Nanobody variants against an Actinomycetes adhesin

An arginine stands out on this target, an adhesin from Actinomycetes, as the only positively charged residue in a largely nonpolar site. It sits on a helix, near strands rich in leucine and phenylalanine.

Target sequence: MLTLTENAQTAVETLTTRAGLPEEGGLRIAEQDSGGFELALVAEPAPGDDVVAQGAARVYVDQRTSQSLTDQQLDVEPSGTGTAFTLTRQ

Starting nanobody sequence: QVQLVESGGGLVQPGGSLRLSCAASGFTFSDYAMTWVRQAPGKGPEWIADILGGSTKYRDDSTKGRFTISRDNAKNTLYLQMTSLKPEDTALYYCTALPTKWRINQPPPYYRGPGTQVTVSS

The two are predicted to dock like this:
């Protein structure tokens, strides 16, 4: 199951609050056909999504993508002019 | 060539009302969470309200009681209706845009306008 660092938890909470999402809102991670992952702010999980809940942070992953992330940890790192979400193997 | 241009500020007496506008171009307006922020002289930026789709969120109950955020997707315009204005509301008001989708390992692209001045004084 995908896990979140404390810093990633805080970042997800901040983004969902800034976007004005309801309490069940969160960050969705989806694997793209071209490779890599797209992040999306969503108001609720899609049917069948796996849910990673940590504090007020909600991360949603479709079942196919969840298999790719089983041993991964979501973190945040400085990147250029801002802060980027990263995935690292645990 | 993303642009955000605010307007509607000015000098107003306490108790008055203003409607701020933020005209957006260069991106798909409906795909962005839009936010109003203000910054008073000598203070840090203060987040006021945001809107995504039909969902809105305000900084606190005092703000919710006096300010209303809205958007008109046909005009690519974000609004902030302000009522019962107080001298404490004097600040530069600007809008920001945050995309609802981006790629991992990259920060989300973030845009802000130059702002419009609101001055509440007798």
């Amino acid at each position: 199951m995908l896990t979140l660092t404390e810093n990633a938890q805080t970042a997800v909470e901040t983004l969902t609050t800034r976007a004005g999402l309801p309490e069940e809102g969160g960050l969705r991670i989806a694997e793209q056909d071209s490779g890599g992952f797209e992040l999306a702010l969503v108001a609720e999980p899609a049917p069948g999504d796996d849910v990673v809940a940590q504090g007020a942070a909600r991360v949603y992953v479709d079942q196919r993508t969840s298999q790719s992330l089983t041993d991964q940890q979501l973190d945040v790192e400085p990147s250029g002019t801002g802060t980027a979400f990263t995935l690292t193997r645990q | 060539q993303v642009q955000l241009v605010e307007s509607g500020g000015g000098l107003v007496q306490p108790g008055g009302s203003l409607r701020l506008s933020c005209a957006a171009s260069g991106f798909t307006f409906s795909d962005y969470a839009m936010t109003w922020v203000r910054q008073a002289p000598g203070k840090g930026p203060e987040w006021i309200a945001d809107i995504l789709g039909g969902s809105t969120k305000y900084r606190d109950d005092s703000t919710k009681g006096r300010f209303t955020i809205s958007r008109d997707n046909a005009k690519n315009t974000l609004y902030l209706q302000m009522t019962s204005l107080k001298p404490e509301d004097t600040a530069l008001y600007y809008c920001t845009a945050l995309p609802t989708k981006w790629r991992i390992n990259q920060p989300p692209p973030y845009y802000r306008g130059p702002g419009t001045q609101v001055t509440v004084s007798s």

All structures and binding outcomes here come from computational prediction, and none is measured. Residues are numbered sequentially along each chain, without an antibody numbering scheme.

At the start, the binder's CDR1 and CDR2 loops face target R18, A19 and G20, while CDR3 runs along the target's strands. Every mutation is in the binder, and each variant is built on and compared with the baseline, the best design so far.

1. What does K101M + P107L do in CDR3? Prediction: the pair is expected to hurt severely. In the baseline, binder K101 rests against target E38 and A40, and binder P107 against target G82. The variant cannot be placed reliably, so its contacts are unknown. Methionine removes a positive charge beside a glutamate, and leucine removes proline's restraint on the backbone; either could be responsible. The starting design remains the baseline.

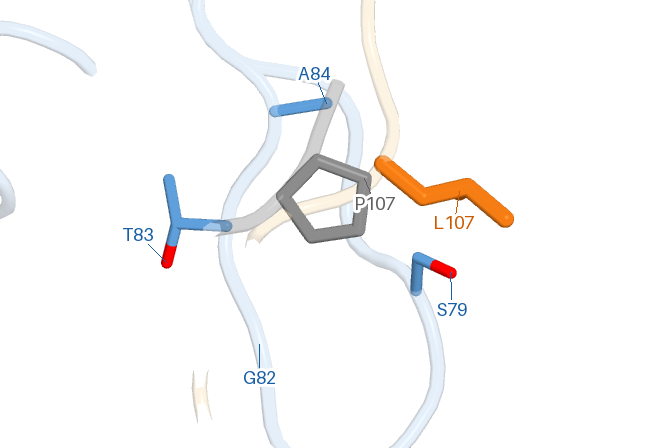
P107L is shown near target S79, G82, T83 and A84, with the old side chain gray, the new one orange and target residues blue. These views use one predicted model apiece and draw its polar contacts as dashes; the description keeps to bonds found in a majority of the models.

2. How does D50Y fare in CDR2? Prediction: little change is expected. The aspartate lies against target R18 and A19, whereas the larger tyrosine meets target L21. Binder W47, W102 and I104 pick up target G20, A40 and F85 respectively, while binder K101 leaves A40. The gains and losses appear to cancel, and D50 stays.

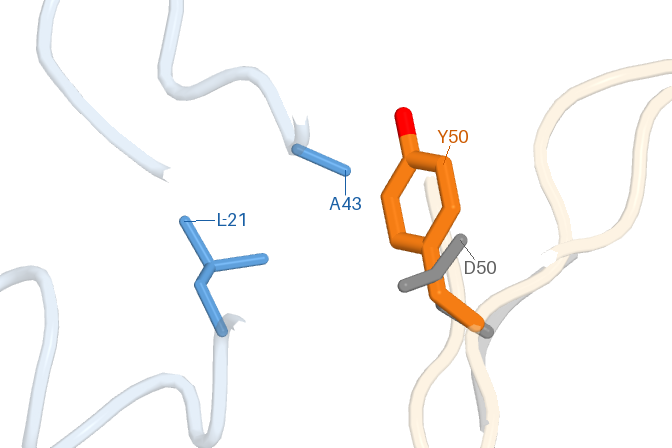
D50Y is shown with target L21 and A43, the old binder overlaid on the new pose.

3. What follows from K57I, also in CDR2? Prediction: it is expected neither to help nor to hurt. Lysine and isoleucine both sit against target G20. A glycine offers only backbone to lean on, which may be why the charged and nonpolar side chains serve equally. The baseline is unchanged.

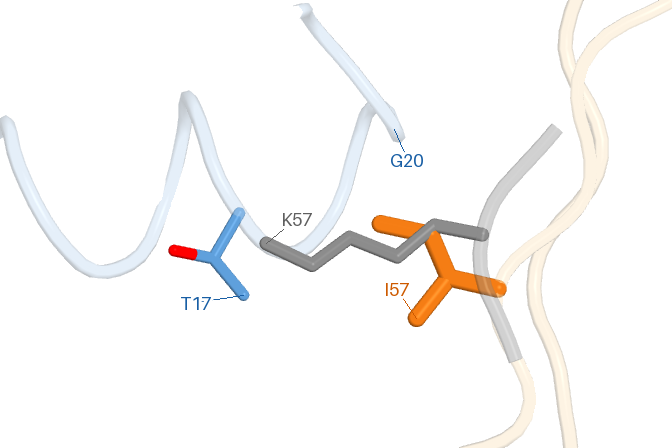
K57I appears beside target T17 and G20.

4. What happens with W102K + R103F in CDR3? Prediction: this variant is expected to hurt greatly. Binder W102 nestles among target L15, L27, L39, L41 and F85 and shares a backbone hydrogen bond with L39, while binder R103 hydrogen-bonds to the backbone of target G35. No dependable complex emerges after the change. Lysine is a poor chemical match for the nonpolar cluster, and phenylalanine lacks arginine's side-chain donors, but this variant cannot separate the two effects. Neither mutation is kept.

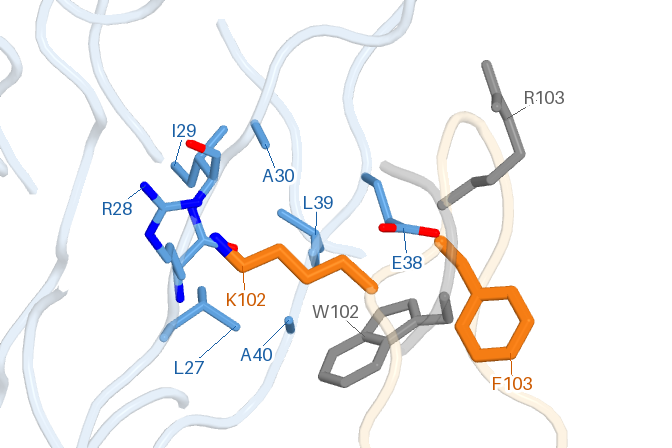
W102K + R103F is overlaid on the baseline pose, near target L27, E38, L39 and A40.

5. How does D50L compare with the baseline? Prediction: it is expected to hurt. Leucine gives up this CDR2 position's contacts with target R18 and A19 and only grazes target L21 and A43. Binder W47 gains target G20 and P22, but binder T100 loses its backbone hydrogen bond to target L41. Tyrosine also leaves the helix, at no cost, so the likelier causes are leucine's weak replacement contacts and the lost bond. D50 stays.

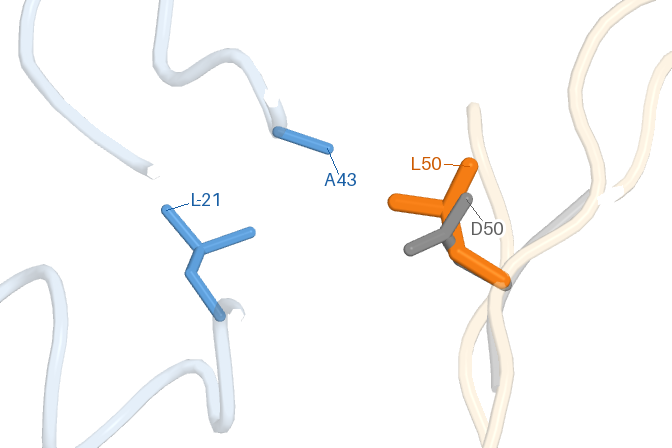
D50L is shown with target L21 and A43, the old binder overlaid on the new pose.

6. What is the effect of N105I in CDR3? Prediction: it is expected to hurt badly. Binder N105 forms a backbone hydrogen bond with target F85, and with isoleucine the binder's placement becomes uncertain. That contact alone does not explain the result, since isoleucine has the same backbone groups. Its branched, nonpolar side chain may favor a different loop shape. The baseline keeps N105.

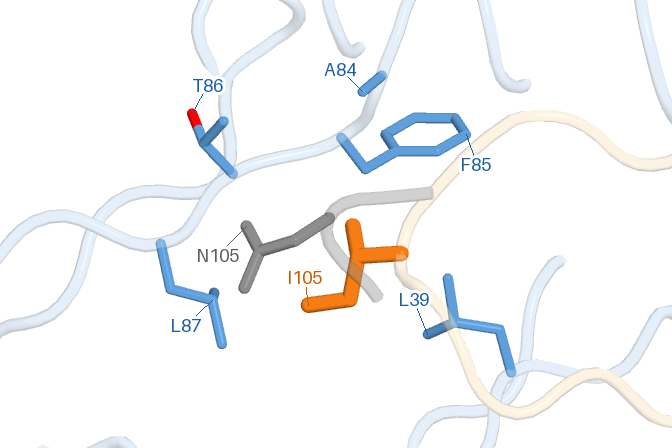
N105I appears with target L39, A84, F85, T86 and L87.

7. What does S55F do in CDR2? Prediction: the mutation is expected to help. Serine hydrogen-bonds to the backbone of target G20, while phenylalanine lies against target P22 and A43. Binder L52 also gains target L21, and binder I104 gains target F85. Covering these nonpolar residues seems to be worth more than the small polar contact. S55F enters the baseline.

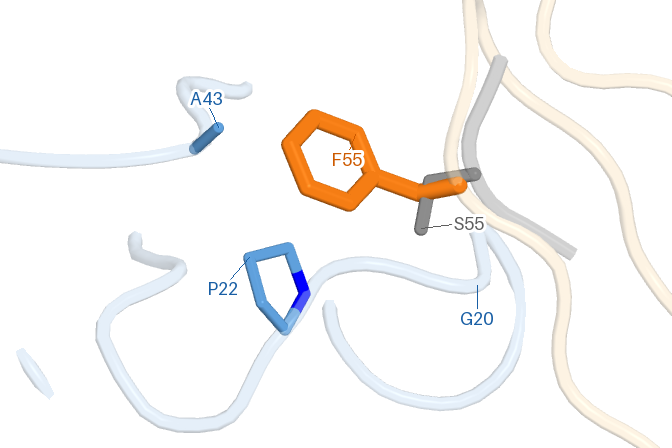
S55F is shown beside target G20, P22 and A43.

8. How does L98I + P107E fare in CDR3? Prediction: together they are expected to hurt. Binder position 98 trades light contact with target L15 and L41 for contact with R18. Binder P107 rests on target S79 and G82, whereas glutamate hydrogen-bonds to target T81 and to the backbone of T81 and G82. The added bonds do not explain the decline, which might reflect a looser loop or isoleucine's different branching. Both mutations are dropped.

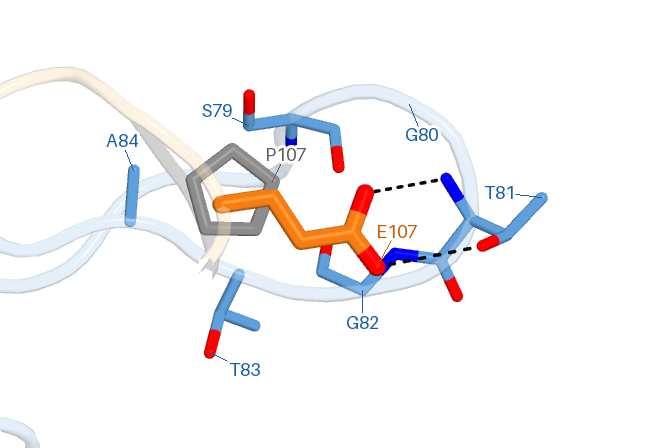
P107E is shown along the target stretch from S79 to A84.

9. What comes of A33L + F55P, in CDR1 and CDR2? Prediction: this combination is expected to help. Binder A33 meets only target A19, and leucine extends to R18 as well. Proline gives up phenylalanine's contacts with target P22 and A43 and just brushes G20. Binder T35 gains a hydrogen bond to target R18, and binder L98 and T100 settle against target T83 and L41, although binder L52 and P107 lose contacts. Closer engagement of the helix may contribute, but neither mutation can be credited alone. Both are carried forward.

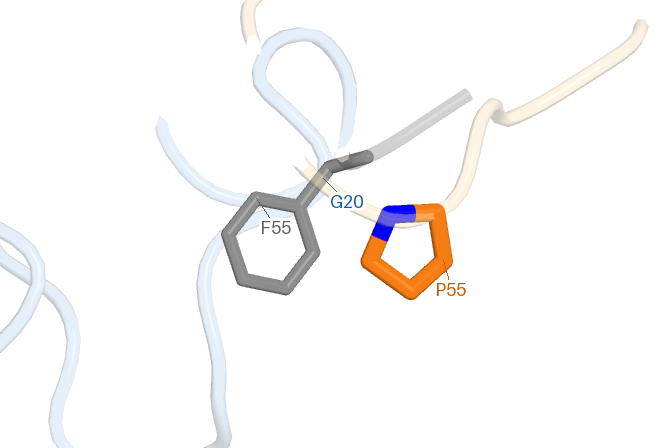
F55P is shown near target G20, the old binder overlaid on the new pose.

10. What happens with G54T + I104L, in CDR2 and CDR3? Prediction: the pair is expected to make little difference. Binder position 54 skims target G20 with either residue. At binder position 104, leucine retains the backbone hydrogen bond to target F37 and the contacts with F37, L39 and L87, and adds F85 and T86. Binder L98 and W102 meanwhile lose hold of target T83, perhaps offsetting that gain. The baseline stands.

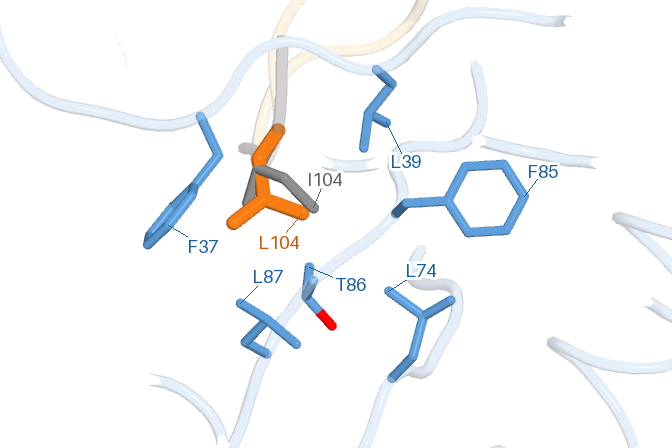
I104L appears among target F37, L39, F85, T86 and L87.

11. What is the effect of P99S in CDR3? Prediction: it is expected to help. Neither residue makes lasting contact with the target, so the effect is probably indirect. Binder W102 gains target A40 as binder K101 loses it, binder P107 gains target S79 and G82, and binder L98 and W102 lose interactions with target T83. Serine's freer backbone may let the loop seat differently. P99S joins the baseline.

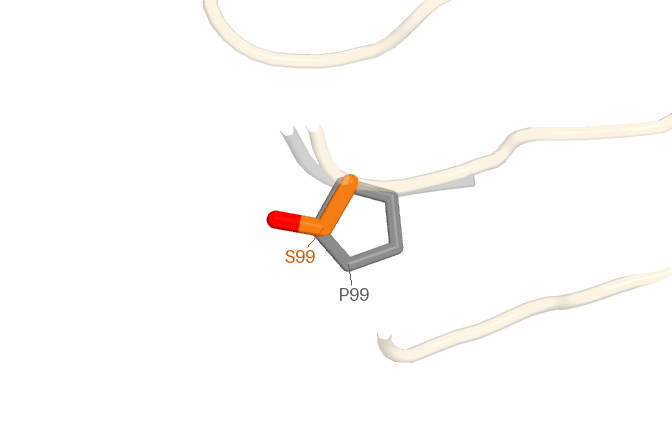
P99S is shown with no target residue near enough to draw.

12. How does W102V + P107Y fare in CDR3? Prediction: these mutations are expected to hurt severely. In the baseline, binder W102 spans target L15, L27, L39, A40, L41 and F85, and binder P107 lies against target S79 and G82. The variant yields no trustworthy arrangement. Valine may be too short for the nonpolar cluster, or tyrosine too bulky for proline's place, or both. Neither is carried forward.

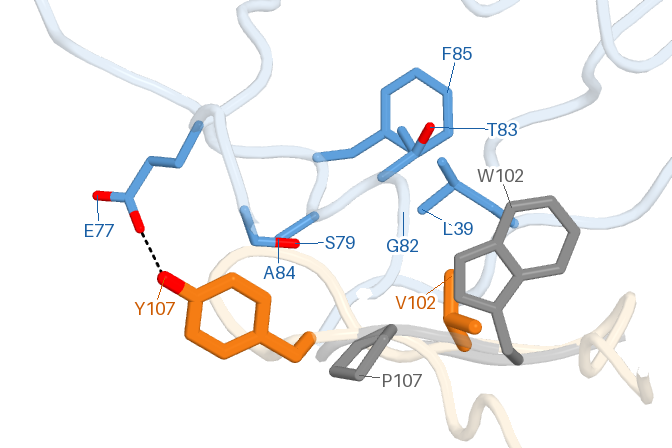
W102V + P107Y is shown with target L39, S79, G82, T83 and F85.

13. What does L33A + P55G do, in CDR1 and CDR2? Prediction: the changes are expected to help. Alanine keeps target A19 but lets go of R18, which also loses its hydrogen bond from binder T35 and its salt bridge with binder D50. Glycine gives up proline's faint contact with target G20. In exchange, binder L52 meets target L21, and binder Y58 meets L21 and P22. A more flexible CDR2 may bring these side chains onto the target loop, though the two mutations are not tested separately. Both enter the baseline.

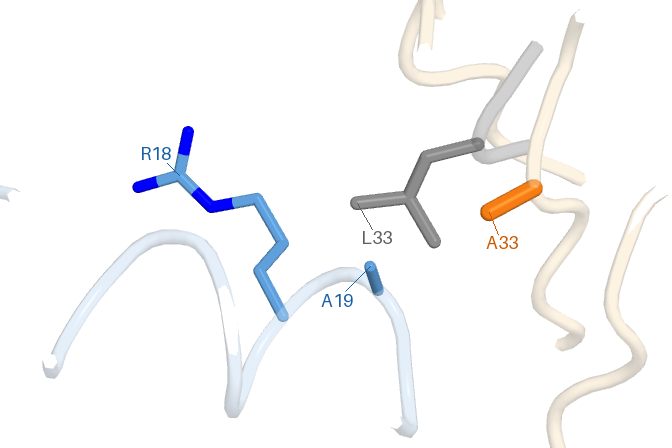
L33A appears beside target R18 and A19.

14. What follows from L98E in CDR3? Prediction: it is expected to hurt greatly. Leucine lies along the target helix at L15, R18 and A19, whereas glutamate makes a salt bridge with R18. Binder A33, Y58 and P108 also lose target A19, A43 and L15 respectively. The charge pair apparently cannot repay the lost nonpolar contact and the cost of drawing glutamate out of water. L98 stays.

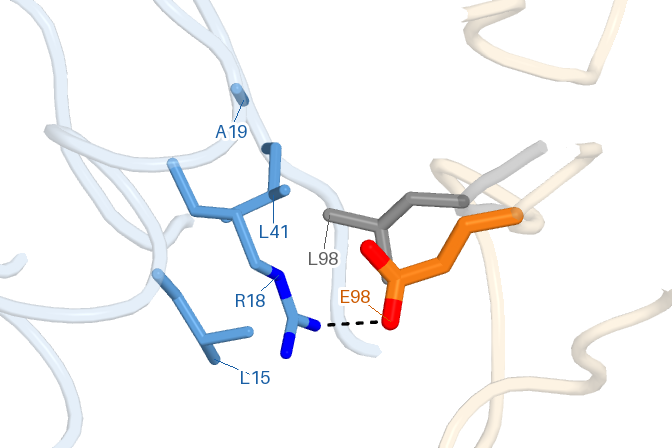
L98E is shown with target L15, R18, A19 and L41.

15. What comes of Y58M + P107T, in CDR2 and CDR3? Prediction: this pairing is expected to hurt badly. Tyrosine covers target L21, P22 and A43, and methionine shifts to G20, L21 and P22. Threonine keeps proline's contacts with target G82 and T83 but loses S79, and binder R59 loses its hydrogen bond to the backbone of target T17. These modest shifts do not fully explain so large a decline, though the rigidity of either ring may matter. The baseline is retained.

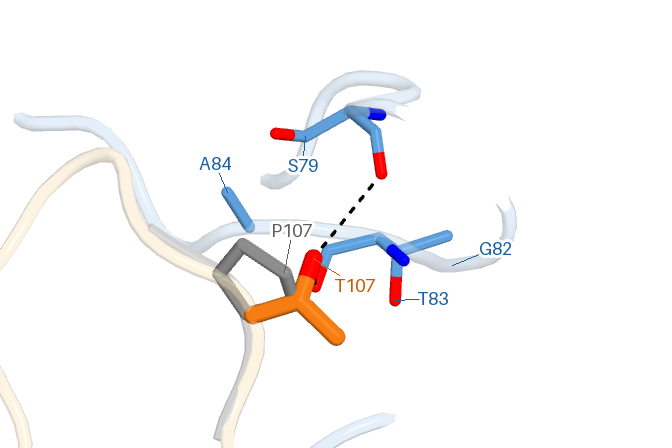
P107T appears near target S79, G82, T83 and A84.

16. How does I104L fare on its own? Prediction: essentially no change is expected. Both isomers make the CDR3 backbone hydrogen bond with target F37 and contact F37, L39, F85, T86 and L87. This patch seems to accept either branching pattern in a nonpolar side chain of this size. The baseline keeps I104.

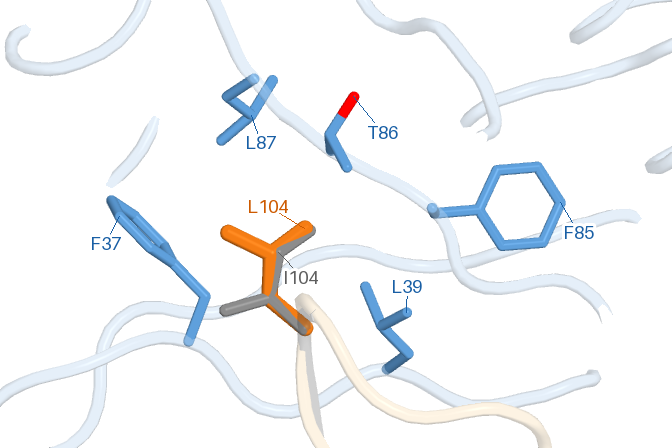
I104L is shown among target F37, L39, F85, T86 and L87.

17. What does W102K do on its own? Prediction: it is expected to hurt severely. The CDR3 tryptophan contacts target L15, L27, L39, A40, L41 and F85, with a backbone hydrogen bond to L39. With lysine, the binder has no reliable placement, even though its R103 is intact. A slender, charged side chain probably cannot replace a broad ring in such nonpolar surroundings. W102 stays.

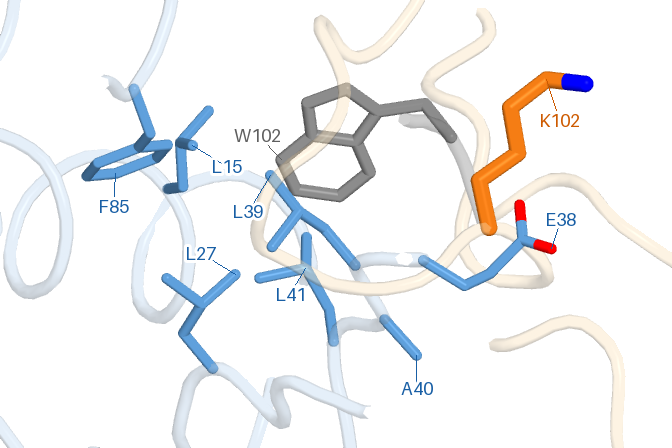
W102K is overlaid on the baseline pose, among target L15, L27, L39, L41 and F85.

The best design overall is variant 13, which differs from the start by S55G + P99S, position 33 having returned to alanine. It is predicted to bind far better than the start, and its interface is modelled with confidence.

Final sequence: QVQLVESGGGLVQPGGSLRLSCAASGFTFSDYAMTWVRQAPGKGPEWIADILGGGTKYRDDSTKGRFTISRDNAKNTLYLQMTSLKPEDTALYYCTALSTKWRINQPPPYYRGPGTQVTVSS

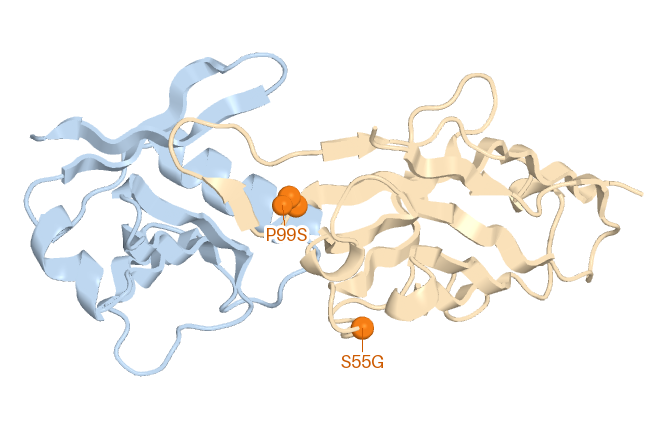
The whole final complex has the target in pale blue and the binder in pale orange, with orange spheres marking the changes from the start, S55G + P99S.

Against this target, the predictions favor a CDR3 that pairs with the strands, with binder T100, W102, I104 and N105 forming backbone hydrogen bonds to target L41, L39, F37 and F85 respectively. They favor tryptophan at binder position 102 for the leucine-rich cluster, isoleucine or leucine at 104, asparagine over isoleucine at 105, and leucine at 98 against the helix. Proline is the safer choice at 107, although every replacement comes with another mutation.

Around that core, the predictions favor binder L52 and Y58 against the target's L21 and P22 loop. Serine at binder position 99 and possibly glycine at 55 seem to help by letting their neighbors settle. The changes to avoid are lysine at 102, glutamate at 98, isoleucine at 105 and leucine at 50. A salt bridge to target R18 appears dispensable, and the predictions do not favor giving up nonpolar contact to make one.